# Side-chain preferences of a nanobody against a DUF1579 domain-containing protein

A loop glutamate was the most distinctive residue of the site on the target, a DUF1579 domain-containing protein. The site also included glycine-rich loops and several strand residues. All structures and outcomes described here were computed predictions, evaluated at the interface, and none was measured.

Target sequence: MSDHTDAQLQALDRLVGTWRVTGGSEGTVTYRWLEGGHFLVQDVDLTQEGMRIKGMEVIGRERPFGADAPGADLRSWYYDSQGSTFAYVYELEGDTLTIWSGEKGSPAYYKGTFDAAGTSVTGAWVYPGGGGYDSAMTRVS

Starting nanobody: QLQLVESGGGLVQAGGSMRLSCAASRNLLNYEKGWHRQAPGKQRELVAKIFFKKIEYADSVKGRFTISRDNTKNTVYLQMNSLKVEDTAVYYCAAKDVMADKTYWGQGTQVTVSS

Predicted starting complex, target first:
Amino acid sequence: MSDHTDAQLQALDRLVGTWRVTGGSEGTVTYRWLEGGHFLVQDVDLTQEGMRIKGMEVIGRERPFGADAPGADLRSWYYDSQGSTFAYVYELEGDTLTIWSGEKGSPAYYKGTFDAAGTSVTGAWVYPGGGGYDSAMTRVS
Amino acid sequence: QLQLVESGGGLVQAGGSMRLSCAASRNLLNYEKGWHRQAPGKQRELVAKIFFKKIEYADSVKGRFTISRDNTKNTVYLQMNSLKVEDTAVYYCAAKDVMADKTYWGQGTQVTVSS
């Protein structure tokens, strides 16, 4: 059980489970809590533009060695089979999930909305050069 | 640092077909891939672009040209069918790094359509 005073982190519990991803990428993502409840772990198995991507992301508050308290952001690091090393910041406000590339306010971000039942998230990635792609996920379990 | 090299251009008779290829020095997974062309005395114009499932074509080539890619081979293709004299141009491969908002260009390959 995570610390109940960290409502923002606990709100990510809405992601726990397995989801089928559609849109620009297709496949499956799975979220689970790491023991202790301080980090959400995402496993990624997607096909993106004909290339299969397997990855892992760890989401939570950073607490470096010697720090008195966790950091303020819900930060993540993502690693995959293509050698990607990406950093993100997560925000969940109401039903809206925002994932900023690098830092809050980044011109590169995902924004998606949970449906009322919490069984789908529909949104898109947005990039500074314009364009982007739609991305949705539907709960399998 | 990303380098793009076009191939497959040349002389073709009107009504014919030609396939252009663009080899990239690294994978283009997070790049918007495209083909542009520049005819003598004209400005460079978009021919086709592809990013994920979004594909766009210039009106003048719709139904005749097909853009595709193979990210495992770092390659972008343009299949050109039912060629017209008006398709004569230098064709350029383009890759836009969507994160950096920066476009990289190839050197171009000449396509000449004779009547």
């Amino acid at each position: 059980m995570s610390d109940h005073t960290d409502a923002q982190l606990q709100a990510l519990d809405r992601l726990v489970g397995t989801w089928r991803v559609t849109g620009g990428s297709e496949g499956t993502v799975t979220y689970r809590w790491l023991e202790g409840g301080h980090f959400l772990v995402q496993d990624v198995d997607l096909t993106q533009e004909g290339m299969r991507i397997k990855g892992m992301e760890v989401i939570g508050r950073e607490r470096p060695f010697g720090a008195d308290a966790p950091g303020a952001d819900l930060r993540s690091w993502y690693y995959d089979s293509q050698g990607s090393t990406f950093a993100y910041v997560y925000e969940l406000e109401g039903d809206t999930l925002t994932i900023w590339s690098g830092e809050k306010g980044s011109p590169a971000y995902y924004k998606g909305t949970f449906d009322a039942a919490g069984t789908s998230v529909t949104g898109a990635w947005v990039y500074p050069g314009g364009g982007g792609y739609d991305s949705a996920m539907t709960r399998v379990s | 640092q990303l380098q793009l090299v076009e191939s497959g251009g040349g002389l073709v008779q009107a009504g014919g077909s030609m396939r252009l290829s663009c080899a990239a020095s690294r994978n283009l997974l997070n790049y918007e891939k495209g083909w542009h062309r520049q005819a003598p005395g004209k400005q460079r114009e978009l021919v086709a672009k592809i990013f994920f499932k979004k594909i766009e074509y210039a009106d003048s080539v719709k139904g005749r040209f097909t853009i595709s890619r193979d990210n495992t081979k770092n390659t972008v293709y343009l299949q050109m069918n039912s060629l017209k004299v008006e398709d004569t141009a230098v064709y350029y491969c383009a890759a836009k790094d969507v994160m950096a908002d920066k476009t990289y260009w190839g050197q171009g390959t000449q396509v000449t359509v004779s009547s």

Residues are numbered sequentially along each chain, without an antibody scheme. In the starting model the glutamate, target Glu49, formed salt bridges with binder Lys33 and Arg69 and hydrogen bonds with binder Asn71. Each mutant was built on the best design so far, called the working design, and compared with it.

## CDR1 and CDR3 at the margins

The first mutant combined Asn27Thr in CDR1 with Met99Phe in CDR3. Asn27 had only grazed target Gln82, while Met99 had rested against target Ala108 and Tyr127. The pair likely disfavored complex formation and was set aside. The mutant could not be placed reliably on the target, so its contacts offered no explanation, and neither swap could be blamed alone.

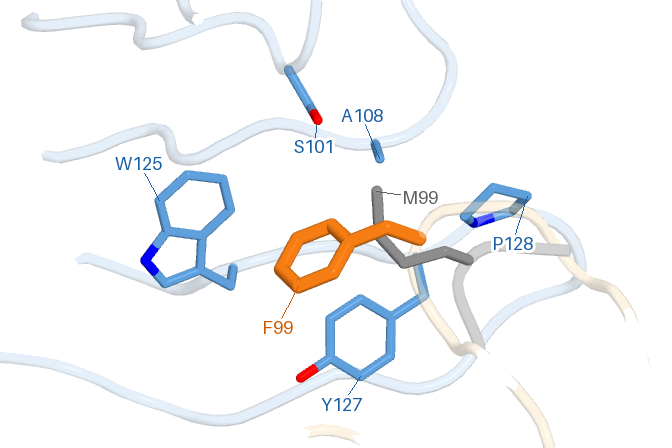
Met99Phe near target Ala108 and Tyr127, with the old side chain in gray, the new one in orange and target residues in blue. Throughout, dashed lines are the polar contacts of just the one model drawn; a bond that most other predictions lack is treated as absent in the text.

## CDR2 and CDR1 around the glutamate loop

Phe52Ile replaced a CDR2 ring that lay against target Gly24, Gln48, Glu49 and Tyr133, with a backbone hydrogen bond to Glu49. The swap seemed to enhance predicted affinity, and this mutant became the working design. Isoleucine kept all those contacts. Elsewhere, binder Asn71 came to touch target Met51, and binder Lys54 lost its hydrogen bond to the backbone of target Gly132. A smaller hydrophobic side chain may have fitted the same space with less crowding.

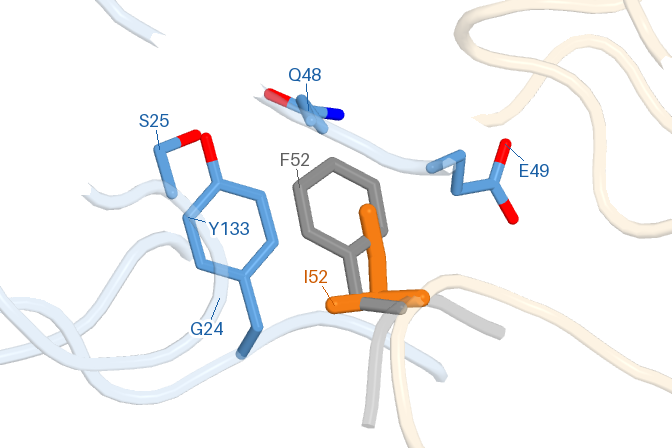
Phe52Ile among target Gly24, Gln48, Glu49 and Tyr133.

Lys54Ser shortened a CDR2 residue that by then only brushed target Gly132. The mutant brought neither gain nor loss in predicted binding, and lysine stayed. Serine made no lasting contact, suggesting that this side chain contributed little.

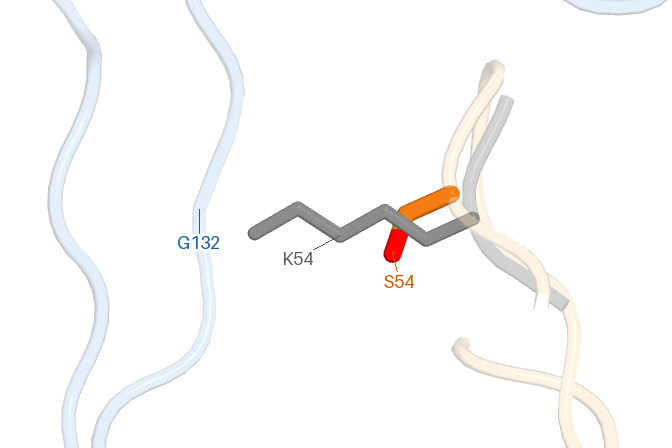
Lys54Ser beside target Gly132.

Leu29Val was examined in CDR1, where leucine had nestled against target Gln48, Met51 and Ile53. Predicted binding was diminished by it. Valine touched target Gln48 and Glu49 but neither Met51 nor Ile53. Being a carbon shorter, it probably could not reach that hydrophobic patch.

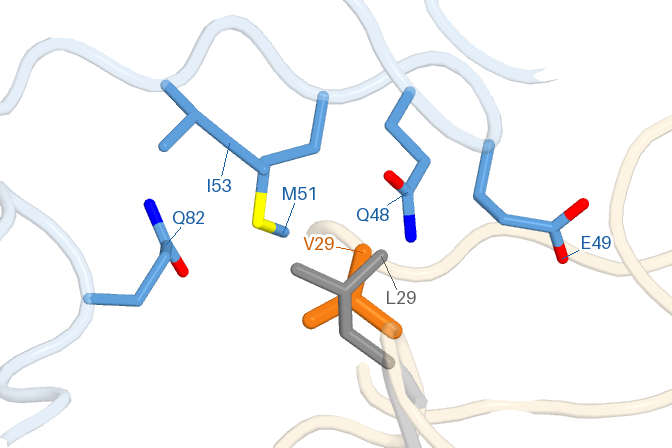
Leu29Val with target Gln48, Glu49, Met51 and Ile53.

Ile52Tyr and Lys53His were made together in CDR2. Ile52 had sat among target Gly24, Gln48, Glu49 and Tyr133, while Lys53 had formed a salt bridge with target Glu26 and a hydrogen bond to the backbone of target Gly23. Next to the working design, this mutant was predicted to bind worse. Tyrosine retained the isoleucine's contacts and added a hydrogen bond to Gln48, whereas histidine gave up the lysine's polar links and lay against target Tyr133 and Asp134. Binder Phe51 gained contact with target Gly132, but binder Leu29 and Asn71 parted from target Met51. Either the added bulk or the lost salt bridge could have been responsible.

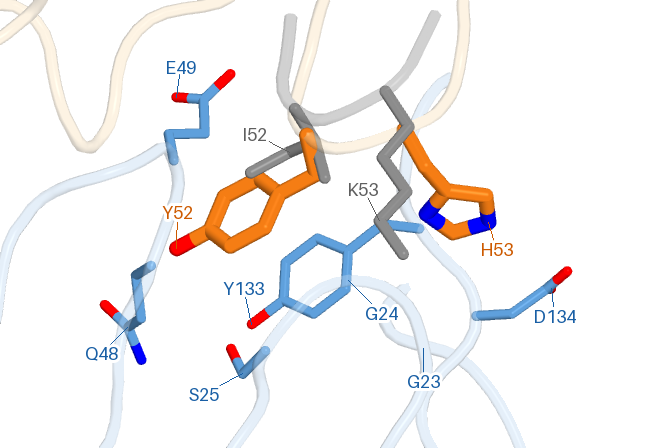
Ile52Tyr and Lys53His with target Gly23, Gln48, Glu49, Tyr133 and Asp134.

Leu29Phe put an aromatic ring where leucine had met target Gln48, Met51 and Ile53. It likely disfavored complex formation, and by a large margin. No trustworthy arrangement of the complex emerged, so the idea that the rigid ring was too bulky remained a conjecture.

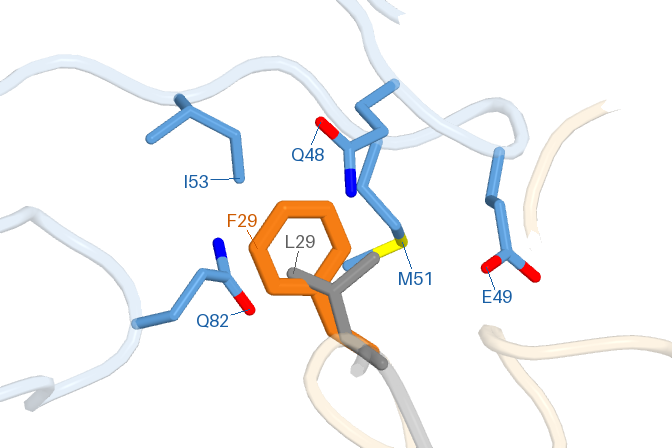
Leu29Phe near target Gln48, Met51, Ile53 and Gln82.

Asn30His altered the neighboring CDR1 residue, which had made only glancing contact with target Gln48 and Phe86. The swap seemed to leave predicted affinity intact and was not carried forward. Histidine settled against Phe86, and binder Lys54 regained its hydrogen bond to the backbone of target Gly132. These additions were apparently worth little, or were offset by costs that the contacts did not show.

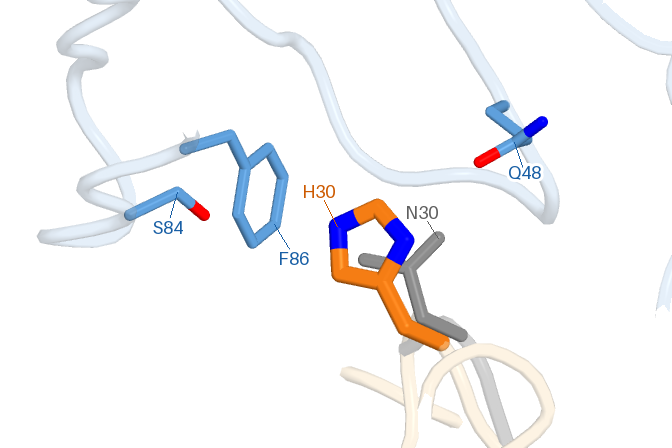
Asn30His beside target Gln48, Ser84 and Phe86.

Ile52Thr introduced a hydroxyl where isoleucine had touched target Gly24, Gln48, Glu49 and Tyr133. This mutant was dropped, with weaker predicted binding. Threonine still met Gly24 and Tyr133 and kept the backbone hydrogen bond to Glu49, but no longer fitted closely against Gln48 or Glu49. The bond from binder Lys54 to target Gly132 returned here too. Threonine branches as isoleucine does but is smaller and more polar, so it probably underfilled the space.

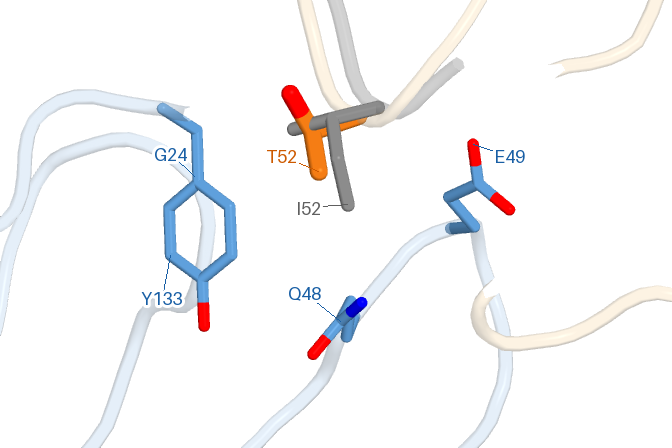
Ile52Thr among target Gly24, Gln48, Glu49 and Tyr133.

With Leu29Tyr, the leucine facing target Gln48, Met51 and Ile53 was examined again. Computed binding was reduced by the swap. Tyrosine lay against target Met51, Ile53 and Gln82, hydrogen bonded to target Asp80 and Ser84, and made a backbone hydrogen bond to Gln48. Binder Thr72 reached Met51, while binder Arg69 lost its close packing with target Glu49. New hydrogen bonds must repay the cost of displacing water, and these may not have done so. Taken with valine and phenylalanine, the result suggested a patch suited to leucine's size and shape.

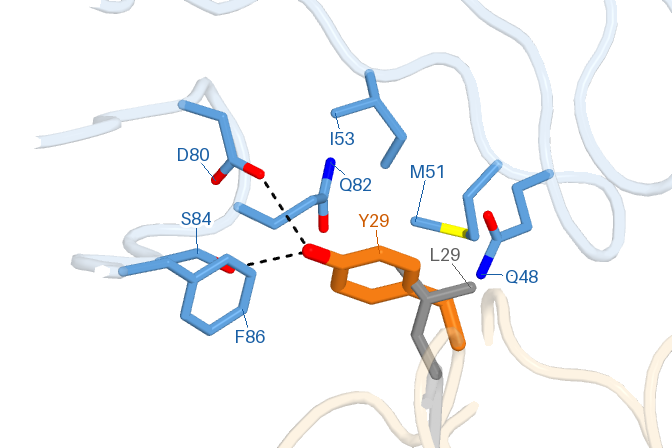
Leu29Tyr with target Gln48, Met51, Ile53, Asp80, Gln82 and Ser84.

## CDR3 along the glycine-rich loop

Lys96Arg and Lys102Glu were combined in CDR3. Lys96 had skimmed target Pro128 and Gly129, and Lys102 had made no persistent contact. Compared with the working design, the mutant was predicted to bind better, and both swaps were carried forward. Arginine lay against Gly129 and hydrogen bonded to the backbone of target Pro128, Gly129 and Gly130, while Glu102 found no steady partner. Binder Phe51 also gained contact with target Gly131, and binder Thr72 with target Met51. Glycines leave backbone carbonyls accessible, and arginine's broad guanidinium group can engage several at once. This was a plausible source of the gain, although the charge reversal at position 102 may have contributed.

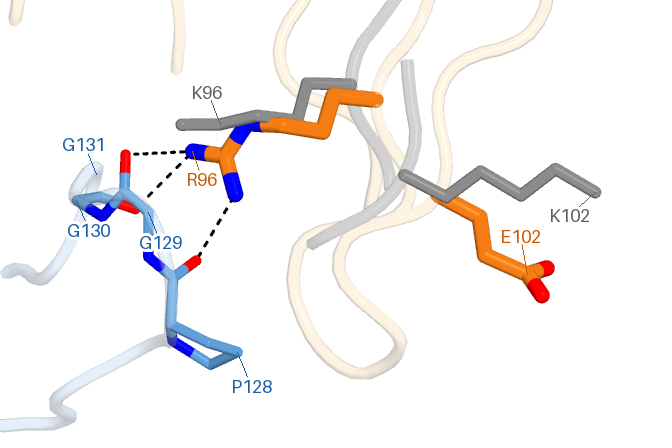
Lys96Arg and Lys102Glu with target Pro128, Gly129, Gly130 and Gly131.

Met99Val shortened a CDR3 residue that at this stage leaned only on target Tyr127. The swap likely favored complex formation and joined the working design. Valine touched target Ala108 as well as Tyr127. Its compact side chain may have seated better there, with less flexibility to surrender on binding than methionine.

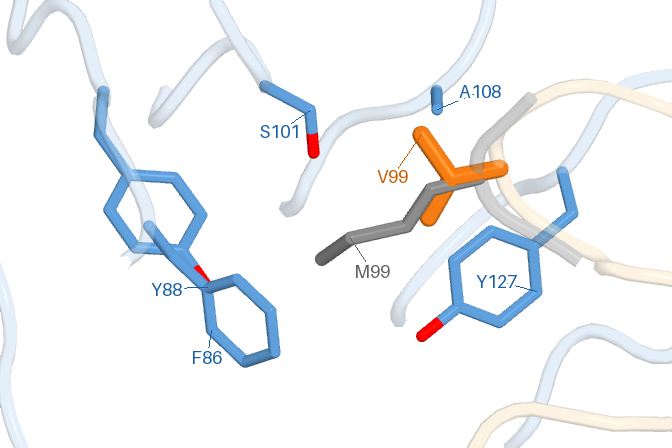
Met99Val near target Ser101, Ala108 and Tyr127.

## CDR2 between the target's loops

Ile52Tyr was then made alone, at the isoleucine bordered by target Gly24, Gln48, Glu49 and Tyr133. It seemed to diminish predicted affinity. Tyrosine preserved those contacts and the backbone hydrogen bond, but binder Asn71 lost touch with target Met51. That contact had appeared when isoleucine replaced phenylalanine, so a ring here may have nudged the nearby framework away. Tyrosine was thus unfavorable even with binder Lys53 intact.

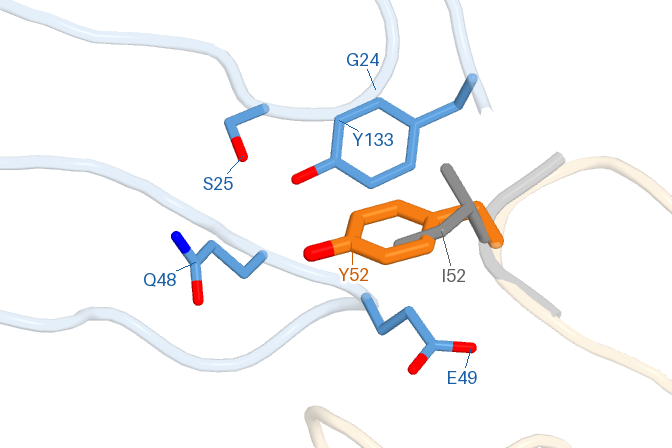
Ile52Tyr among target Gly24, Gln48, Glu49 and Tyr133.

## CDR1 and CDR3 across the site

Leu28Lys and Val98Lys added positive charges to CDR1 and CDR3. Leu28 had scarcely reached target Glu49, whereas Val98 had rested on target Tyr127. The mutant was discarded, being predicted to bind far worse. Lys28 made no stable contact, while Lys98 kept Tyr127 and hydrogen bonded to the backbone of target Gly130. Binder Asn30 gained a hydrogen bond to target Gln48, but binder Arg96 lost its bonds to target Gly129 and Gly130, and binder Phe51 left target Gly131. Lys98 may have competed with the arginine for the loop, although the swaps were never separated.

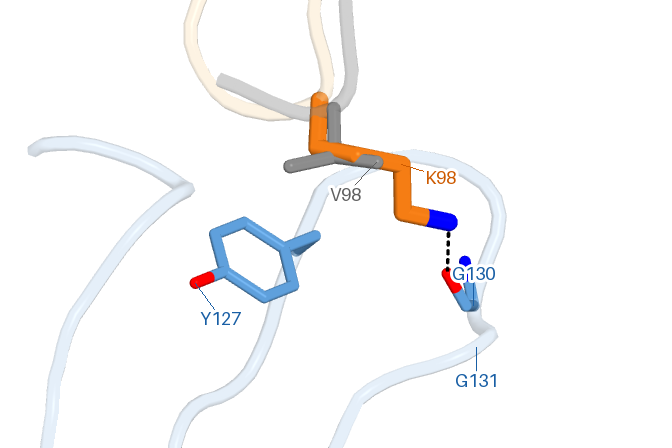
Val98Lys beside target Tyr127, Gly130 and Gly131.

Arg96Gly was examined next, removing the side chain that had bonded to the backbone of target Pro128, Gly129 and Gly130. Modelled binding was weakened by it. Glycine held no contact with the target, and binder Val99 lost target Ala108. This supported a role for the arginine's hydrogen bonds, though glycine may also have loosened CDR3.

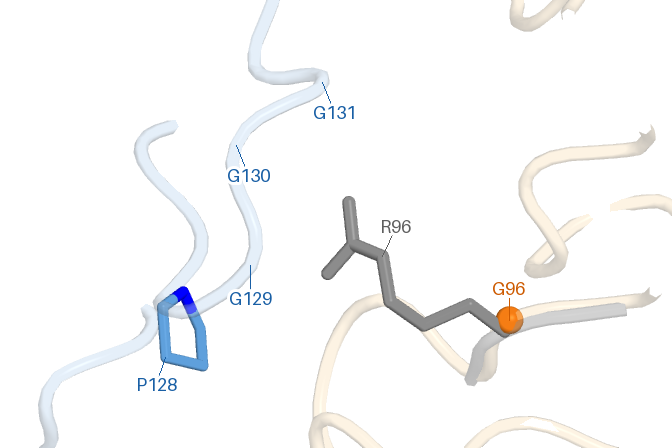
Arg96Gly with target Pro128, Gly129 and Gly130.

Glu32Leu exchanged a CDR1 carboxylate, only lightly in contact with target Gly131, for a hydrophobic group. Beside the working design, this mutant was predicted to bind far worse. Leucine merely grazed target Gly129 and Gly131, while binder Phe51 lost contact with target Tyr133 and binder Arg96 lost its bond to target Gly130. Direct contacts did not explain so large an effect, and the glutamate may instead have helped to position its neighbors.

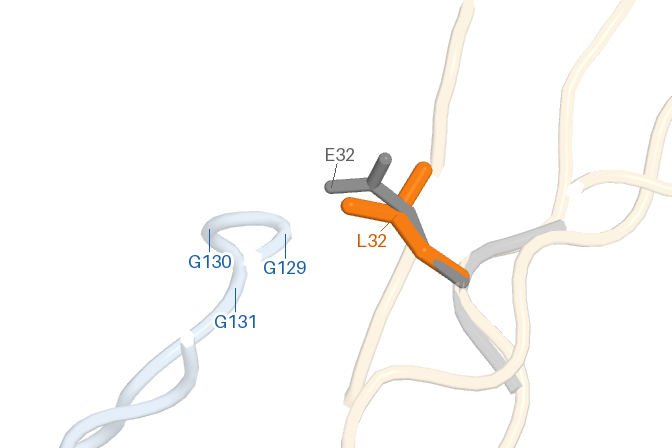
Glu32Leu near target Gly129, Gly130 and Gly131.

## The interface as a whole

The best design carried Phe52Ile, Lys96Arg, Met99Val and Lys102Glu. It was predicted to bind far better than the starting nanobody, and its interface was modelled with confidence.

Final sequence: QLQLVESGGGLVQAGGSMRLSCAASRNLLNYEKGWHRQAPGKQRELVAKIFIKKIEYADSVKGRFTISRDNTKNTVYLQMNSLKVEDTAVYYCAARDVVADETYWGQGTQVTVSS

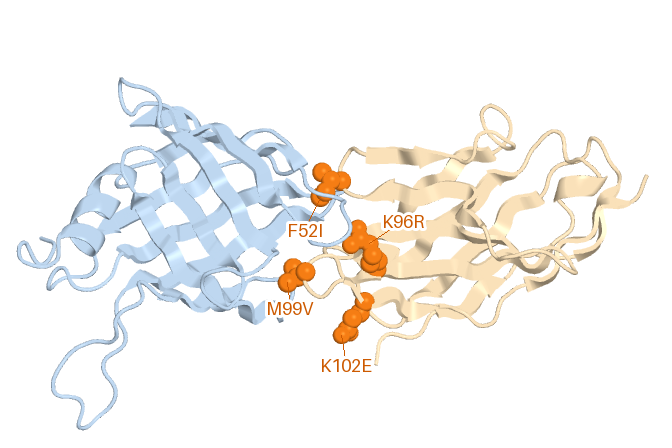
The whole final complex, with the target in pale blue, the binder in pale orange and side chains that differ from the start as orange spheres.

The predictions favored aliphatic side chains of matched size: leucine at binder position 29 against target Met51 and Ile53, isoleucine at 52 between target Gly24, Gln48, Glu49 and Tyr133, and valine at 99 against target Ala108 and Tyr127. They also favored arginine at 96, donating hydrogen bonds to the glycine-rich loop, and retention of binder Glu32. Binder Lys33, Arg69 and Asn71 around target Glu49, Lys53 at target Glu26, and Phe51 and Val98 on target Tyr127 remained in the interface, though none was varied alone. Binder positions 30 and 54 tolerated the swaps tried.

The predictions argued against aromatic rings or undersized side chains at binder positions 29 and 52, glycine at 96, leucine at 32, and lysines together at 28 and 98. On this target, an added hydrogen bond did not by itself improve predicted binding, and preserving the fit of the surrounding contacts appeared to matter more.